# Interface mutations in a minibinder against a glutaredoxin domain-containing protein

The target is a glutaredoxin domain-containing protein from an Actinomycetes bacterium.

Target sequence: MNVEIFTTPTCPYCAMVKELLDKASISYVEYNVAVDEESRQRMVQVSGQLGVPVTVFEGNIIVGFDKVAIEDAIAKKKAA

Starting binder sequence: GPNSRSAARRREIEELFDALLSELGPIRQEMKEDNPDVGRLRRTVRRMLREVRRLLREGPNEELETAVDILERYLKKLDALS

All structures and binding outcomes described here are computed predictions, and none has been measured.

## Binder helix 1 and neighbouring helix 3 contacts

The first design changes binder G to T at position 25 and Q to V at position 29. In helix 1, G25 grazes target G51 and V52, while Q29 lies against target Y13 and F65 and hydrogen-bonds to the F65 backbone. With both swapped in, the binder is predicted to be weaker than the start. T25 gains packing against target Y13 and V52 and a bond to the V52 backbone, but V29 only brushes Y13. Losing the glutamine contacts may outweigh these gains.

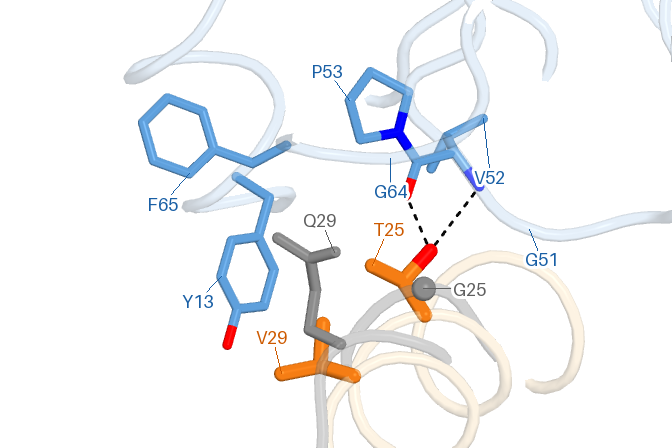
G to T at position 25 and Q to V at position 29 near target Y13, V52 and F65, with old side chains gray, new ones orange and target residues blue. Each close-up shows one of several predicted models, with close polar atoms joined by dashes; the discussion ignores those that don't recur across predictions.

The next design changes A to R at position 8, E to D at position 14 and R to Y at position 28. Only R28 engages the target steadily, meeting Q49, V63 and the G51 backbone. This variant gives a predicted affinity gain and becomes the running best. Y28 rests on target V63 and G64, where a flat ring plausibly suits the exposed glycine backbone. R8 and D14 make no steady contact, though they may contribute.

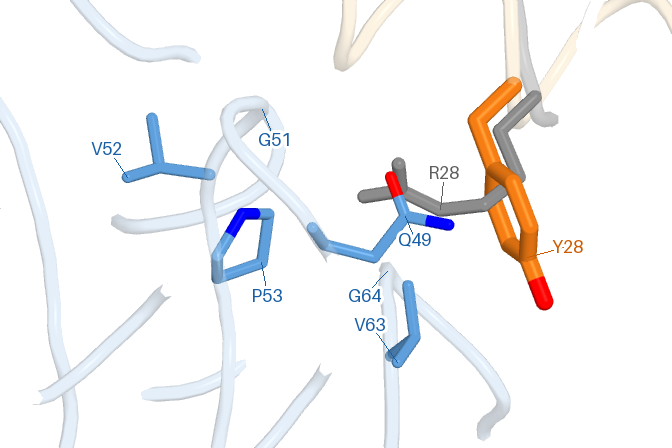
R to Y at position 28, with target Q49, G51, V63 and G64.

Binder F17 contacts target L50, L21 contacts target V33, R40 and L50, and S82 has no steady partner. Engineered into the running best, F to L at position 17, L to A at position 21 and S to A at position 82 loosen predicted binding. L17 meets target R40, and A21 forms a backbone hydrogen bond with target V52. New contacts nearby apparently fail to offset the lost hydrophobic cover of target L50.

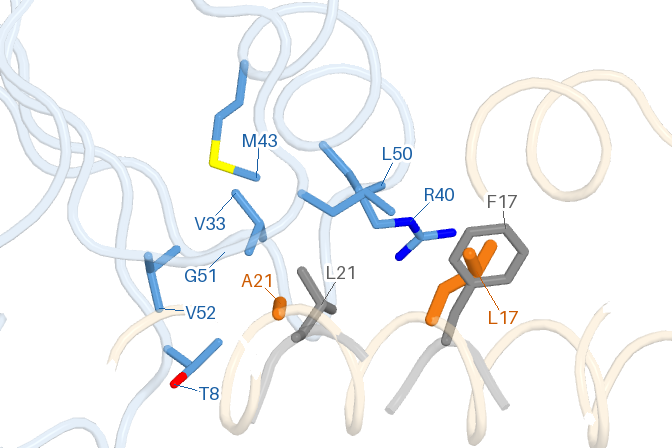
L to A at position 21 and F to L at position 17, with target V33, R40, L50 and V52.

Binder Y28 lies on target V63 and G64, and Y74 in helix 3 packs against and hydrogen-bonds to target Q49. For Y to E at position 28 with Y to F at position 74, the computed call is that binding is sharply down. The complex cannot be modelled reliably. Chemically, the pair replaces a packing ring with a charge and removes a hydrogen-bonding hydroxyl, and either could matter.

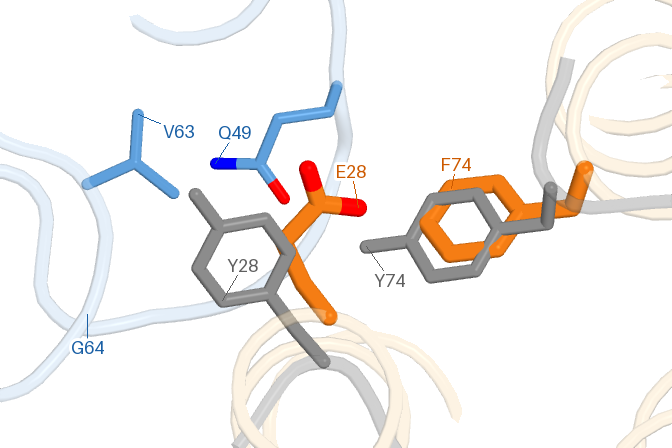
Y to E at position 28 and Y to F at position 74, with target Q49, V63 and G64.

Another design changes L to Y at position 21, Y to M at position 28 and E to D at position 63. L21 sits among target V33, R40 and L50, Y28 covers target V63 and G64, and E63 forms a salt bridge with target R40. These swaps leave a far weaker predicted binder, with no dependable placement. Crowding by tyrosine at position 21 is one possible cause, alongside the lost ring and the shortened acid.

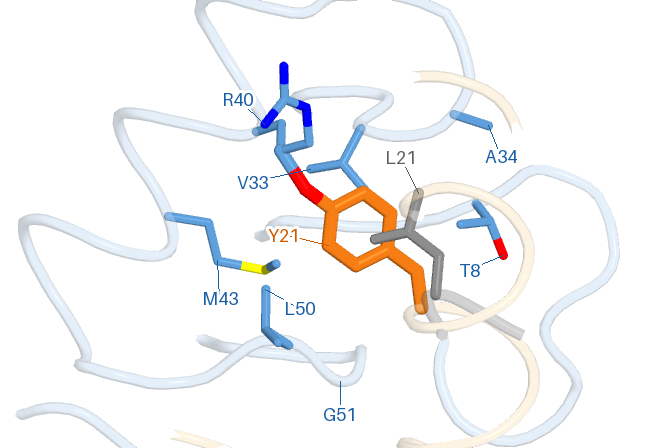
L to Y at position 21, with target T8, V33, R40 and L50.

Binder F17 rests on target L50, E63 pairs with target R40 close to the like-charged E37, and T66 skims target V44. The variant with F to M at position 17, E to N at position 63 and T to D at position 66 shows a predicted affinity loss. M17 reaches target R40 and L50, N63 hydrogen-bonds to target E37, and binder D66 stays peripheral. The salt bridge may be worth more than relief from the repulsion.

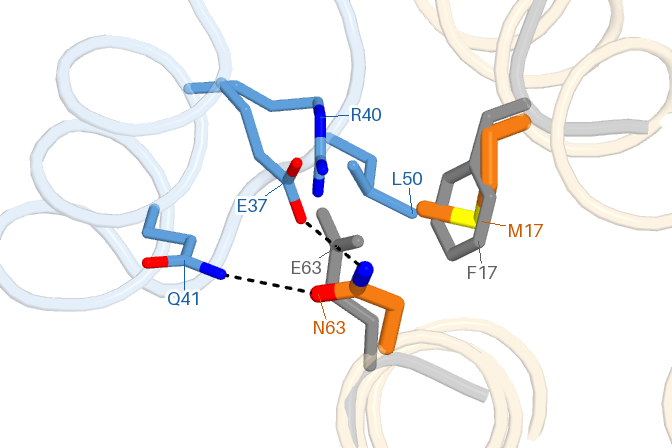
E to N at position 63 and F to M at position 17, with target E37, R40, Q41 and L50.

## The target patch around Y13 and V63 to D66

Binder Y28 covers target V63 and G64, while Q29 contacts target Y13, G64 and F65 and bonds to the F65 backbone. Introducing Y to V at position 28 and Q to W at position 29 greatly loosens modelled binding. V28 merely brushes target Q49. W29 lies against target Y13, F65 and D66 without the hydrogen bond, suggesting that its bulk cannot replace the tyrosine and amide together.

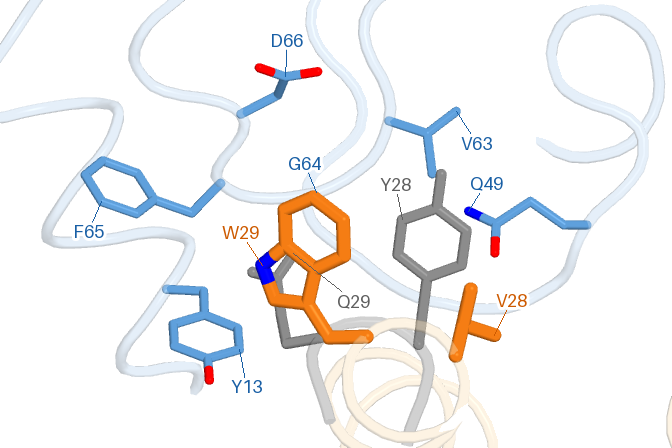
Q to W at position 29 and Y to V at position 28, with target Y13, Q49 and V63 to D66.

Q to K at position 29 is next paired with A to D at position 67, replacing the amide bonded to target F65 and an alanine at the edge of target L50. Predicted binding is far down. The binder shifts, and K29 lies along target G64, F65 and D66 without the backbone bond. Binder F17 leaves target L50, and E63 loses its salt bridge. D67 finds no steady partner; a charge beside the leucine may encourage the shift.

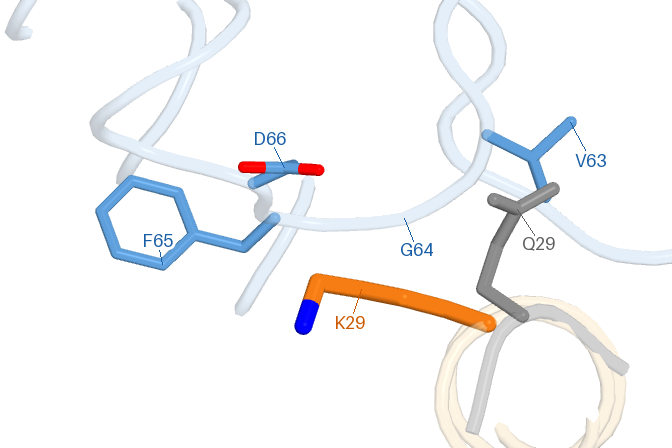
Q to K at position 29 near target V63 to D66, with the old binder laid onto the new pose.

The following design changes L to Y at position 20, K to R at position 32 and R to D at position 73. L20 grazes target L50, K32 grazes target V63, F65 and D66, and R73 hydrogen-bonds to the target G48 backbone. The binder ends up weaker in prediction. Y20 remains marginal, while R32 gains a salt bridge to target D66 and a bond to the V63 backbone. D73 loses contact, a plausible cost because aspartate cannot donate to a backbone carbonyl.

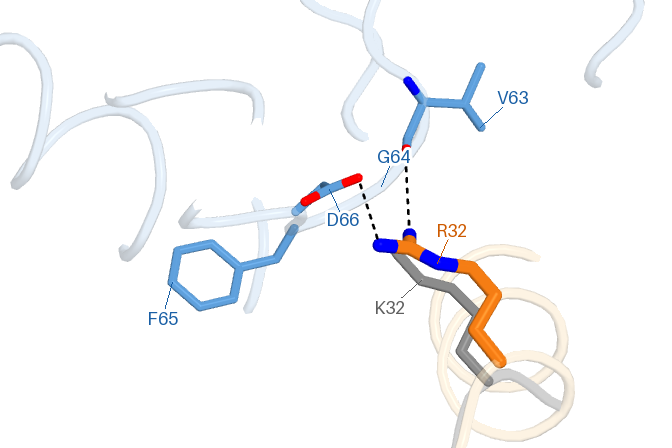
K to R at position 32, with target V63, G64, F65 and D66.

Binder Q29 and R73 hydrogen-bond to the target backbone at F65 and G48, respectively. Combining Q to A at position 29 with R to N at position 73 gives a large predicted affinity loss. Neither new residue holds a steady target contact, probably because both are too short to span the gap.

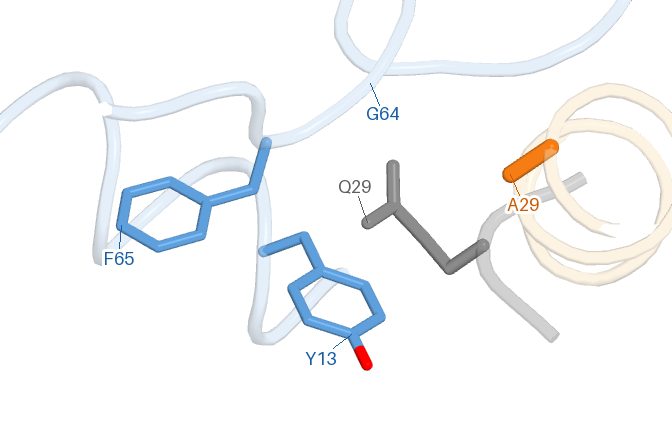
Q to A at position 29, with target Y13, G64 and F65.

## The target surface around A34, R40 and L50

Binder F17 lies against target L50, and D18 has no steady contact. Engineered into the running best, F to L at position 17 and D to V at position 18 tighten predicted binding, and both are carried forward. L17 only skims target R40, but V18 packs against target A34, and binder L21 gains a backbone bond to target V52. Since L17 also appears in an earlier losing design, the nonpolar contact of V18 is an attractive explanation, though it is not isolated.

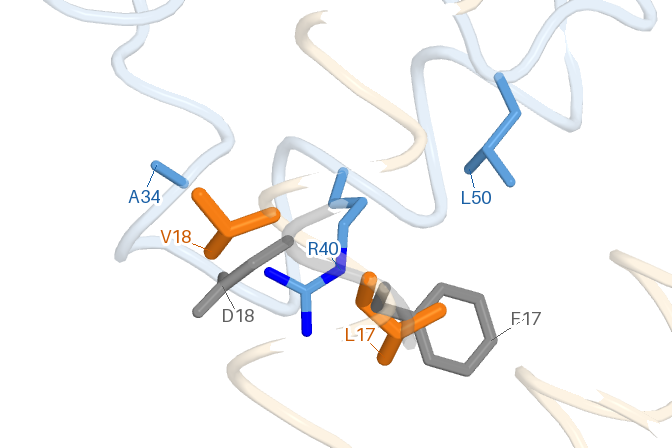
F to L at position 17 and D to V at position 18, with target A34, R40 and L50.

Binder L24 contacts target L50, and E63 pairs with target R40. The computed call for L to F at position 24 with E to Y at position 63 is that binding falls steeply. No reliable arrangement of the complex emerges. Phenylalanine may overfill the space beside target L50, and tyrosine cannot maintain the salt bridge.

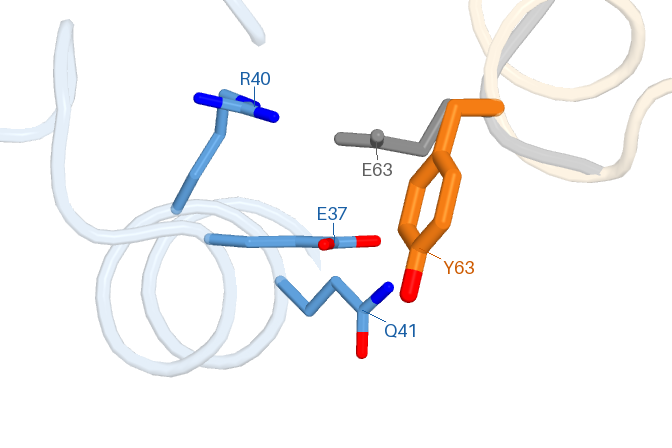
E to Y at position 63 near target E37, R40 and Q41, with the variant laid onto the earlier design's pose.

In binder helix 3, A67 lightly touches target L50 and I70 packs against it. Swapping in A to L at position 67 and I to L at position 70 yields a much weaker predicted binder, whose position on the target is uncertain. Both residues remain hydrophobic, so the likelier problem is shape, through added volume or altered branching.

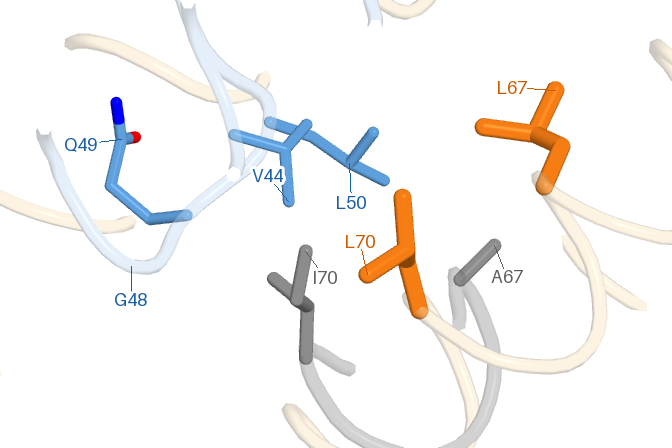
I to L at position 70 and A to L at position 67, with target V44, G48, Q49 and L50.

Binder L21 contacts target T8, V33, R40 and L50 and bonds to V52 through its backbone, while Q29 holds the target Y13, G64 and F65 patch. The variant with L to I at position 21 and Q to P at position 29 loses predicted affinity. I21 packs broadly, now including target M43, G51 and V52, whereas P29 only grazes target V63 and G64. Proline is the likelier liability, since it lacks the side-chain amide and can distort a helix.

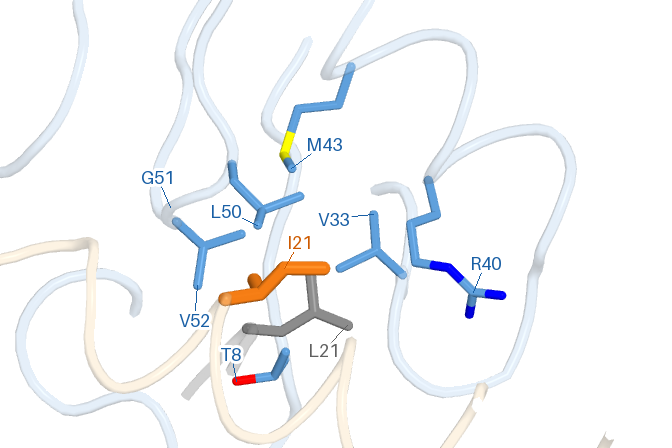
L to I at position 21, with target V33, R40, M43, L50 and V52.

The next design changes L to A at position 21 and L to M at position 41. L21 touches target T8, V33, R40 and L50, while L41 in helix 2 has no steady target contact. The mutations tighten modelled binding and enter the running best. A21 keeps only the backbone bond to target V52, but binder S22 now hydrogen-bonds to target T8, and L17 packs against target R40.

A small residue may let helix 1 settle more favorably. However, A21 also appears in an earlier losing design that lacks V18 and M41, so any benefit seems to depend on context. M41 makes no steady target contact but could act through the binder's fold.

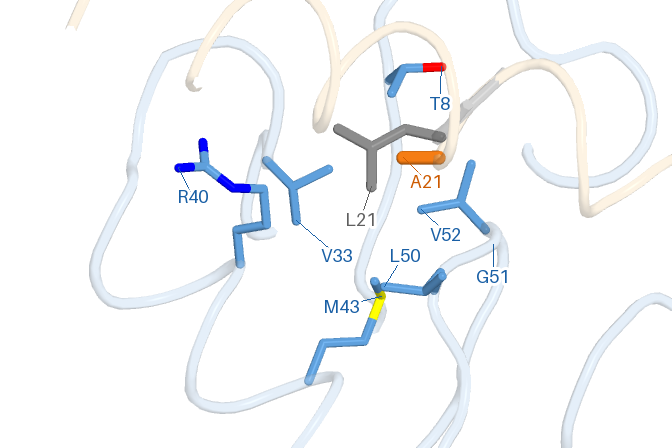
L to A at position 21, with target T8, V33, R40, L50 and V52.

## Polar contacts at target F65 and R40

Binder Q29 still bonds to the target F65 backbone, and L71 rests on target L50. For Q to R at position 29 with L to I at position 71, predicted binding is far down. The model is too uncertain to assign new contacts. Arginine may fit the glutamine site poorly, and a beta-branched residue may disturb the packing around target L50.

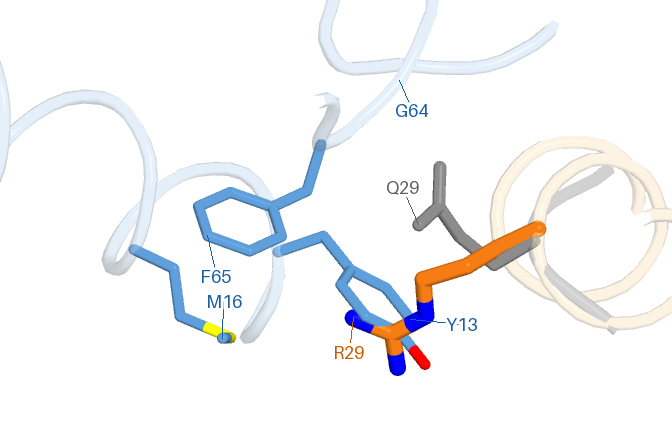
Q to R at position 29 near target Y13, M16, G64 and F65, with the variant laid onto the earlier design's pose.

Another design changes Q to N at position 29, which contacts target Y13, G64 and F65, and S to A at position 82, which has no steady partner. With these swaps the binder is expected to be weaker. N29 retains target Y13, F65 and the backbone bond but loses G64. The shorter amide probably fills the site less well, although an effect of A82 is not excluded.

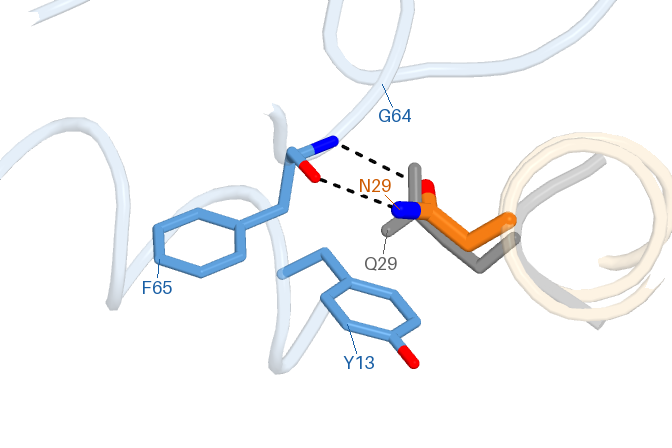
Q to N at position 29, with target Y13, G64 and F65.

Binder L17 packs against target R40, and E63 forms a salt bridge with that arginine and a hydrogen bond with target Q41. The variant with L to Q at position 17 and E to W at position 63 shows a large predicted affinity loss. Q17 keeps the packing and adds a hydrogen bond to target R40, while W63 meets target L50. The loss of the glutamate's polar contacts, and of the bond from binder S22 to target T8, may explain the drop.

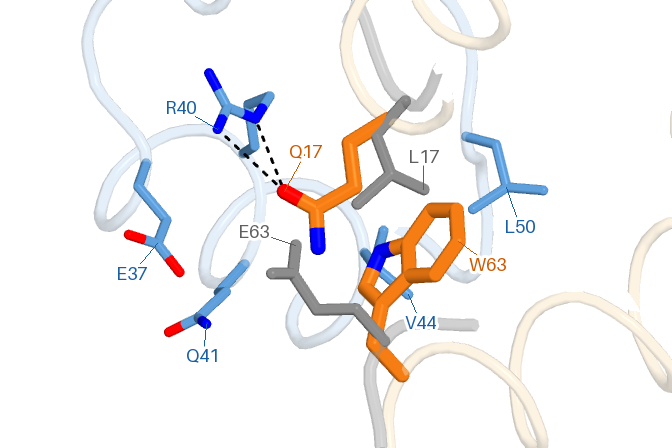
E to W at position 63 and L to Q at position 17, with target E37, R40, Q41 and L50.

## The complete interface

The best design overall carries binder R8, D14, L17, V18, A21, Y28 and M41 in place of the starting residues. It is predicted to bind far better than the start, with a confidently modelled interface.

Final binder sequence: GPNSRSARRRREIDELLVALASELGPIYQEMKEDNPDVGRMRRTVRRMLREVRRLLREGPNEELETAVDILERYLKKLDALS

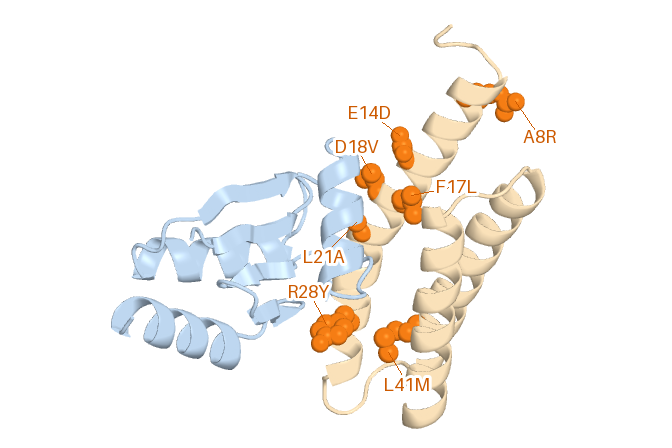
The final complex, with the target pale blue, the binder pale orange and side chains that differ from the start as orange spheres.

The predictions favor tyrosine at binder position 28, over target V63 and G64, and glutamine at position 29, against target Y13, G64 and F65 with a bond to the F65 backbone. Every design replacing either fares worse, although always with accompanying mutations. Earlier in helix 1, they favor L17 against target R40, V18 against target A34 and a small A21 beside target V52, taken as a combination. In that setting binder S22 bonds to target T8, and D14 pairs with target R40.

Around target L50, the favored binder residues are the aliphatic L24, A67, I70 and L71. Helix 3 also fares best with glutamate at position 63 for target R40 and Q41, and tyrosine at position 74 for target Q49. The predictions argue against added bulk, charge or altered branching around target L50, against shortening binder R73, and against giving up the polar contacts of binder Q29 or E63 in exchange for larger hydrophobic side chains.